The target is subunit 4 of fungal prefoldin, a co-chaperone complex that hands unfolded proteins to a chaperonin. The site combines a helical face, where acidic side chains are interspersed with aliphatic ones, and neighbouring strands rich in aromatic residues.

Target sequence: MNRMLDRKDETDAEVNWDDQCKINTFSRLNQRLQYRKGYLKEKKLEKESIEDITEELELIDEERFFYKIGDIFIMLPIEEVKERLEKNQNEVDKNVDELEKEISKLDCYMEELKSDLYKKFGKAINLET

The starting design is a 72-residue minibinder: SSLREVVAAPLSIVIGAAIQSAGGDDDDEIRVPPRTVEEAARVLERLAPRSSPSLVEAARRLLERAERRLEQ

Co-folded model of the target and the binder:
């Protein structure tokens, strides 16, 4: 179990309640950041998969394909499959954009907290992720 | 997990079409597309002699891409 604060540093600064809240917040934000990064990776793979099948469908001379709706597969005309893939692609693109913005905001908040804590505690604290 | 299903999704679409194009008696054939890359590969090998060459080729390209992505 990693602790963020080392008590044997040369600093005279004492940890007060506000400092502890910042440390706890940083740890919570880092956990959220890691979860969001994992989900972003999953969504980027989904985006690539949609791009792959969309490209292959232009080369295939079939009229009907299975399409997964929820937990079931339904045989649909190729035109409806293309329409559903386009809608899915738009939704995935939106999710990726939102995740990237949230990750950027998390990075910004964590950097601010890190700067504040490093100014006060210097070598006594390790906030590297 | 969901990552394996996401990577397998293009395979299920194309292999489902290959199942249909293979024709013959539906009584003895798989009627639901595969959900995993491993299942898709097994189904593709069984269906390749009976399916449209263009569907088989598309499925092979998608299988290769899916396997490469899982290694990352």
């Amino acid at each position: 179990m990693n602790r963020m604060l080392d008590r044997k540093d040369e600093t005279d600064a004492e940890v007060n309640w506000d400092d502890q809240c910042k440390i706890n917040t940083f740890s919570r934000l880092n956990q959220r950041l890691q979860y969001r990064k994992g989900y972003l990776k999953e969504k980027k793979l989904e985006k690539e998969s949609i791009e792959d099948i969309t490209e292959e469908l232009e080369l295939i001379d079939e009229e009907r394909f299975f399409y997964k709706i929820g937990d079931i597969f339904i045989m649909l005309p190729i035109e409806e499959v293309k329409e559903r893939l386009e809608k899915n692609q738009n939704e995935v693109d939106k999710n990726v954009d939102e995740l990237e913005k949230e990750i950027s905001k998390l990075d910004c908040y964590m950097e601010e907290l890190k700067s504040d804590l490093y100014k006060k505690f210097g070598k006594a604290i390790n906030l590297e992720t | 997990s969901s990552l394996r299903e996401v990577v397998a999704a293009p395979l299920s679409i194309v292999i489902g079409a290959a199942i249909q194009s293979a024709g013959g008696d539906d009584d003895d054939e798989i009627r639901v597309p595969p959900r995993t890359v491993e299942e898709a590969a097994r189904v593709l090998e069984r269906l390749a002699p009976r399916s449209s060459p263009s569907l088989v080729e598309a499925a092979r390209r998608l299988l290769e891409r899916a396997e490469r992505r899982l290694e990352q």

All structures and binding effects here are computed rather than measured, so they may be mistaken.

Once binder leucine 55 is mutated to arginine, the predicted interaction with the target is undermined. Leu55, in helix 3, rests against the target's loop residues Ile60 and Glu62, whereas the mutant cannot be placed reliably. Arginine could in principle pair with that glutamate, but a compact hydrophobic contact with the isoleucine probably matters more.

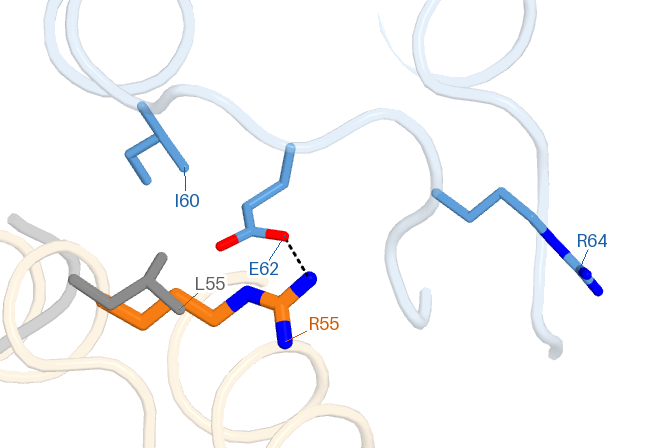
Leucine 55 to arginine, with the old side chain gray, the new one orange, and target Ile60, Glu62 and Arg64 blue. Only one of the repeated predictions is pictured each time, with dashes for its possible hydrogen bonds; the text counts only contacts that most of the models share.

Of the starting design and the arginine 69 to tyrosine mutant, the better predicted binder is the starting design, by far. Arg69, late in helix 3, lies along target Leu45 and Glu48 and forms salt bridges with Glu48 and Asp52. The mutant has no dependable binding mode, plausibly because a neutral ring cannot replace those charge pairs.

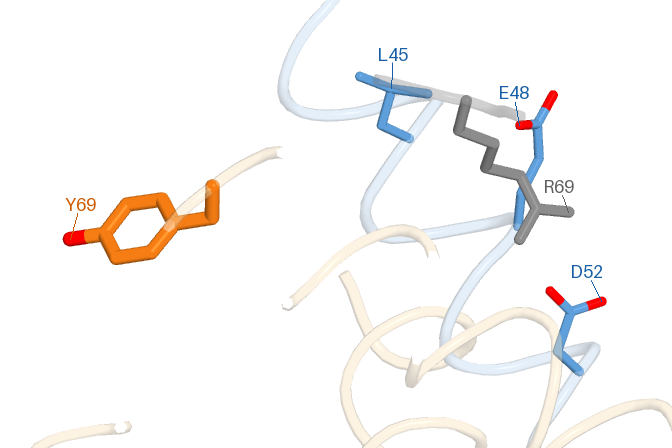
Arginine 69 to tyrosine, overlaid on the earlier design's pose, with target Leu45, Glu48 and Asp52.

By the model's reckoning, the arginine 65 to methionine mutant is a much weaker binder than the starting design. One turn earlier in helix 3, Arg65 leans on target Asp52 and pairs with both Asp52 and Glu55. The mutant's placement is uncertain, but methionine keeps a long, flexible chain, which points to the missing charge as the likely cause.

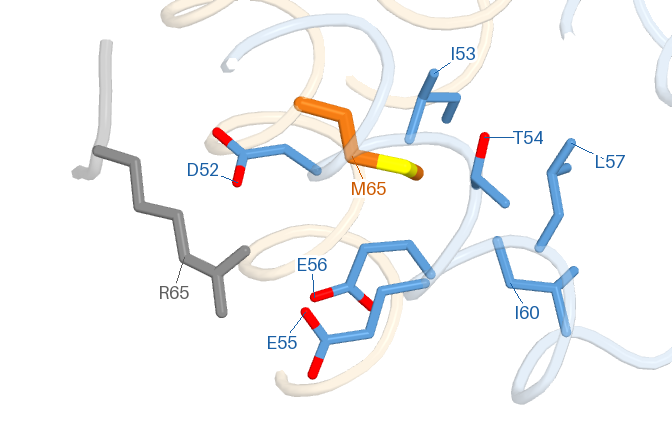
Arginine 65 to methionine, overlaid on the earlier design's pose, with target residues including Asp52, Glu55 and Glu56.

The leucine 55 to tyrosine mutation is predicted to lower affinity. No convincing complex emerges to show what becomes of leucine's contacts with target Ile60 and Glu62. Tyrosine, like arginine, is larger and more polar than leucine, and may fit poorly against this loop.

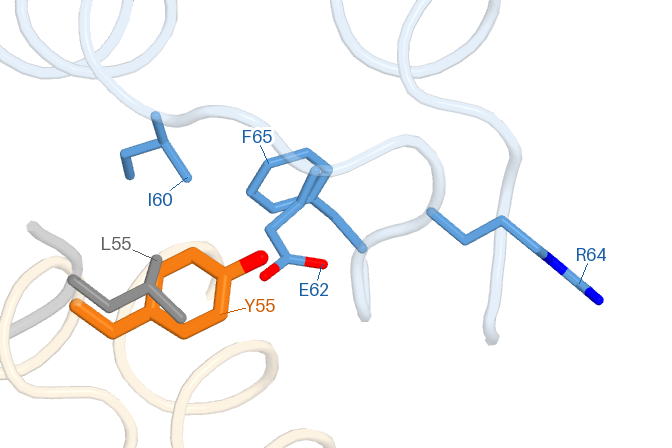
Leucine 55 to tyrosine, with target Ile60, Glu62, Arg64 and Phe65.

Changing serine 52 to histidine weakens the modelled interaction. Ser52 sits in a binder loop and only grazes target Glu62, and the mutant's position on the target is unresolved. A ring may disturb the loop leading into helix 3, though so faint a contact explains little.

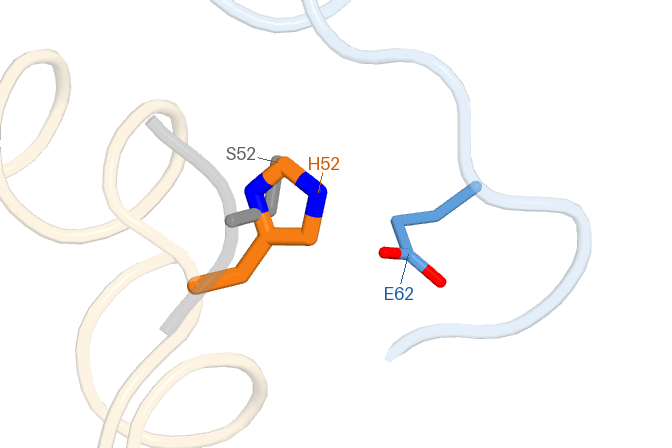
Serine 52 to histidine, with target Glu62.

Between the starting design and the arginine 31 to lysine mutant, the prediction favors the mutant. Both side chains are positive, and both just brush target Phe66 from a binder loop, so the contacts do not account for the gain. Lys31 is kept, making this the best design so far.

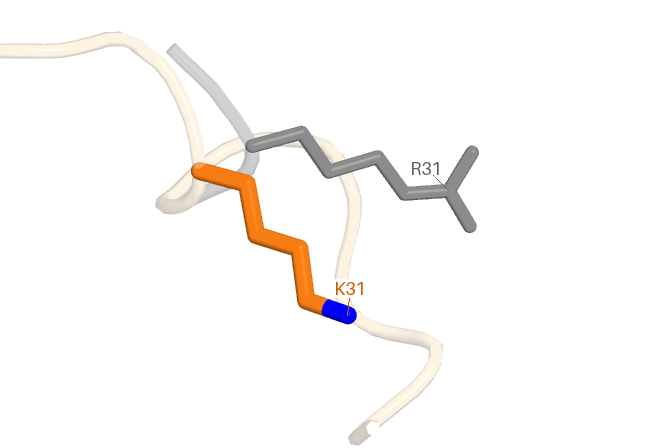
Arginine 31 to lysine, with no target residue near enough to draw.

The arginine 65 to tryptophan mutant is computed to bind far more weakly than the best design so far. An indole cannot make arginine's salt bridges to target Asp52 and Glu55, and the mutant finds no trustworthy orientation. Taken with methionine, this suggests that neither flexibility nor bulk substitutes for positive charge here.

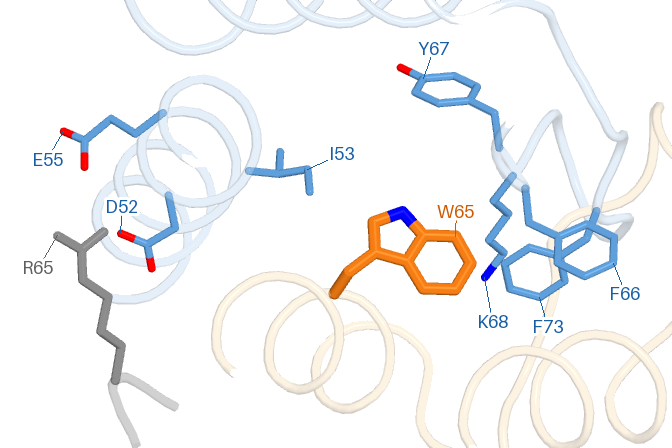
Arginine 65 to tryptophan, overlaid on the earlier design's pose, with target residues including Asp52, Ile53 and Glu55.

Leucine 55 to tyrosine, now in the Lys31 background, is classed as strongly affinity-lowering in the prediction. Again, leucine's fit against target Ile60 and Glu62 gives way to an ill-defined complex. The preference for leucine thus holds in both backgrounds.

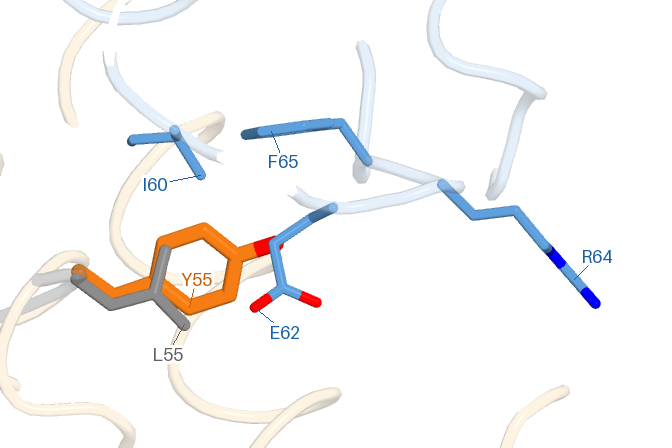
Leucine 55 to tyrosine, beside target Ile60, Glu62, Arg64 and Phe65.

Once valine 32 is mutated to serine, the predicted interaction is strengthened. Neither residue makes lasting contact with the target from this loop. Elsewhere, binder Val6 loses a backbone hydrogen bond to target Ser49, and binder Arg65 loses its salt bridge to target Glu55. These losses do not explain the gain; perhaps a small polar residue suits the loop better. Ser32 is carried forward with Lys31.

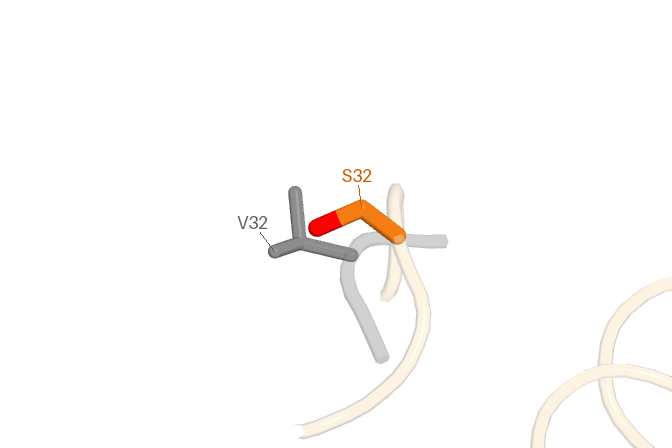
Valine 32 to serine, with no target residue close enough to show.

Of the best design so far and the valine 7 to leucine mutant, the better predicted binder is the mutant. In helix 1, Val7 scarcely reaches target Ser49, while Leu7 settles against target Leu45, which binder Leu3 stops touching. Binder Gln20 also gains contact with target Phe66, and binder Gln72 a backbone hydrogen bond to target Lys41. The longer side chain seems to reach a hydrophobic patch that valine misses, and Leu7 is retained.

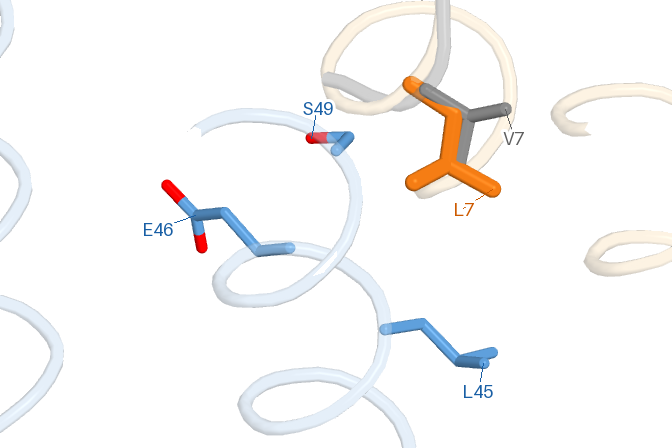
Valine 7 to leucine, with target Leu45, Glu46 and Ser49.

As modelled, the leucine 62 to valine mutant is a much weaker binder than the best design so far. From helix 3, Leu62 spans target Asp52, Ile53 and Glu56, but valine reaches only Glu56, and the hydrogen bond to target Lys41 disappears. New contacts from binder Leu3 to target Leu45 and binder Ile13 to target Leu85 do not compensate. Valine is probably too short, and its beta branching is also less suited to a helix.

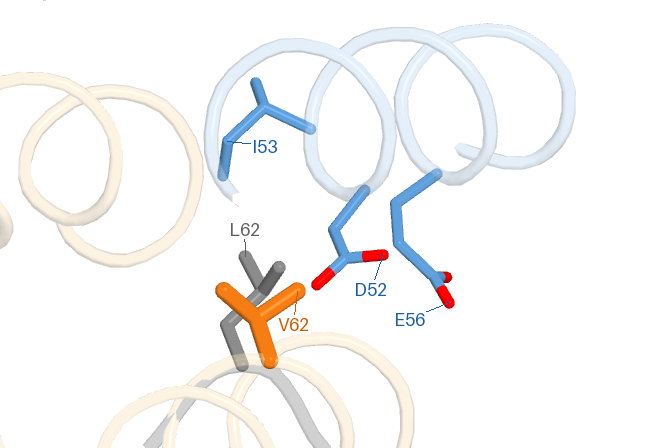
Leucine 62 to valine, with target Asp52, Ile53 and Glu56.

Arginine 61 to aspartate is expected to lower affinity sharply. Arg61, in helix 3, forms a salt bridge with target Glu56, whereas aspartate puts a negative charge beside it, presumably turning attraction into repulsion. Here too the hydrogen bond to target Lys41 is lost, and binder Leu3 returns to target Leu45.

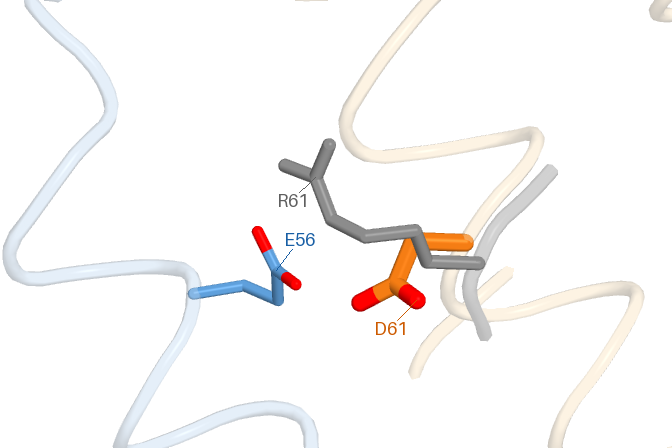
Arginine 61 to aspartate, with target Glu56.

When arginine 69 is mutated to tyrosine in the best design so far, the computed interaction is severely undermined. This time the ring can be located, lying against target Leu45 and Ser49, but the salt bridges to target Glu48 and Asp52 are gone. Packing alone appears to be a poor exchange for them.

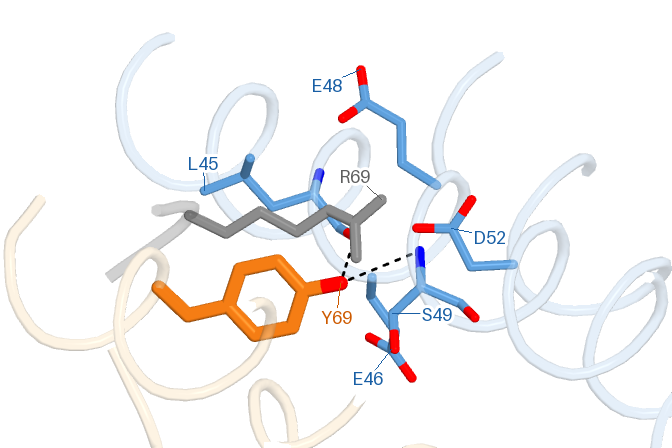
Arginine 69 to tyrosine, with target Leu45, Glu46, Glu48, Ser49 and Asp52.

Between the best design so far and the serine 21 to arginine mutant, the prediction favors neither. Ser21, in helix 1, hardly meets target Glu62, while arginine lies against it and forms a salt bridge. The cost of ordering and desolvating a long side chain may cancel the benefit, and Ser21 stays.

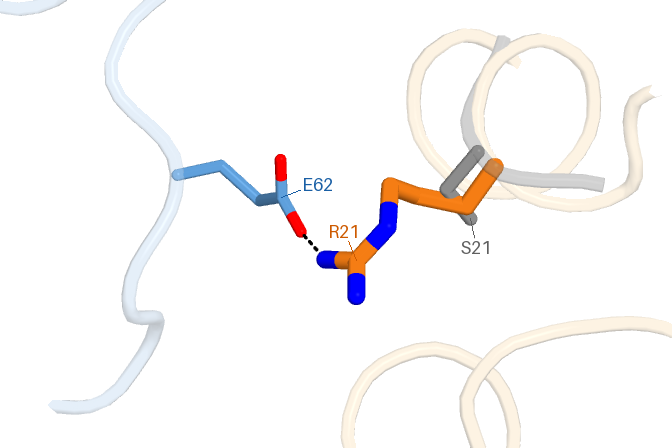
Serine 21 to arginine, with target Glu62.

By the model's estimate, the proline 34 to leucine mutant binds far more weakly than the best design so far. Either residue only skims target Phe73, but the surrounding contacts shift. Target Phe66 loses binder Gln20 and Pro33 and gains Ile30, while target Leu45 trades binder Leu7 for Leu3. Proline's rigidity likely holds this binder loop in a shape that positions its neighbours.

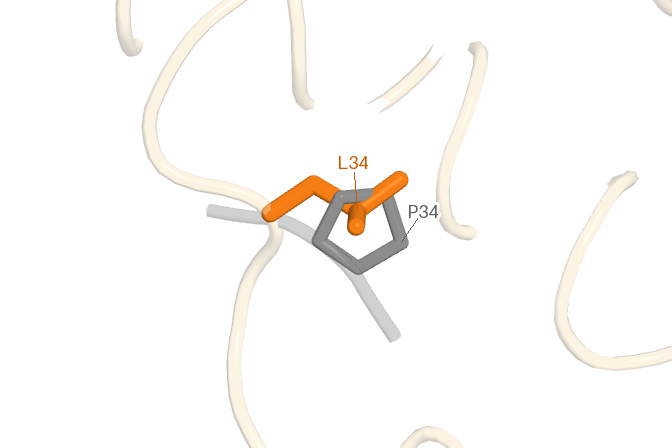
Proline 34 to leucine, with no target residue within drawing distance.

Serine 54 to arginine is predicted to roughly preserve affinity. Ser54, early in helix 3, has no persistent target contact, whereas arginine reaches the backbone of target Leu59 with a hydrogen bond. That bond may merely replace one to water, and the mutation is not kept.

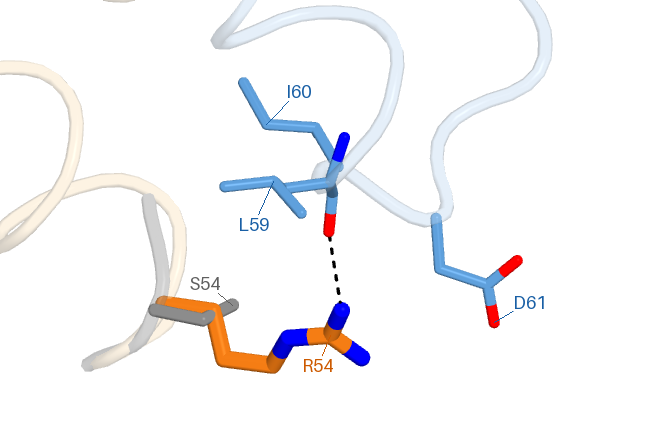
Serine 54 to arginine, with target Leu59, Ile60 and Asp61.

The best design overall combines valine 7 to leucine, arginine 31 to lysine and valine 32 to serine. It is predicted to bind far better than the starting design, with a confidently modelled interface.

Final sequence: SSLREVLAAPLSIVIGAAIQSAGGDDDDEIKSPPRTVEEAARVLERLAPRSSPSLVEAARRLLERAERRLEQ

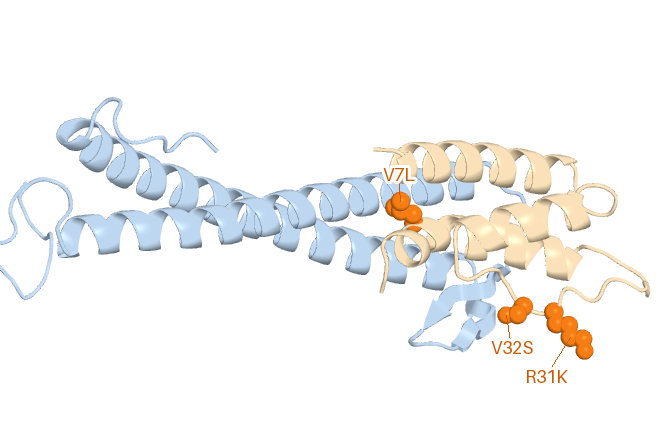
The whole final complex, with the target pale blue, the binder pale orange, and side chains that differ from the start as orange spheres.

For this target, the predictions favor hydrophobic packing bordered by positive charge. On binder helix 3, that means Arg61 facing target Glu56, Arg65 facing Asp52, and Arg69 facing Glu48 and Asp52. It also means leucine at binder position 55, against target Ile60, and at 62, against target Ile53. On helix 1, leucine is preferred to valine at position 7, beside target Leu45. Binder Pro10, Ile13, Val14 and Ala17 cover the nonpolar surface of target Ile53, Ile60, Phe65 and Tyr67, although no mutant tests them.

In the binder loop, where Pro33 meets target Phe66 and Phe73, the predictions favor Lys31, Ser32 and Pro34 despite their minimal direct contact. They argue against neutral replacements at binder positions 65 and 69, an acid at 61, a shorter side chain at 62, larger polar residues at 55, histidine at 52 and leucine at 34. Extra arginines at 21 or 54 add contacts but bring no clear predicted gain.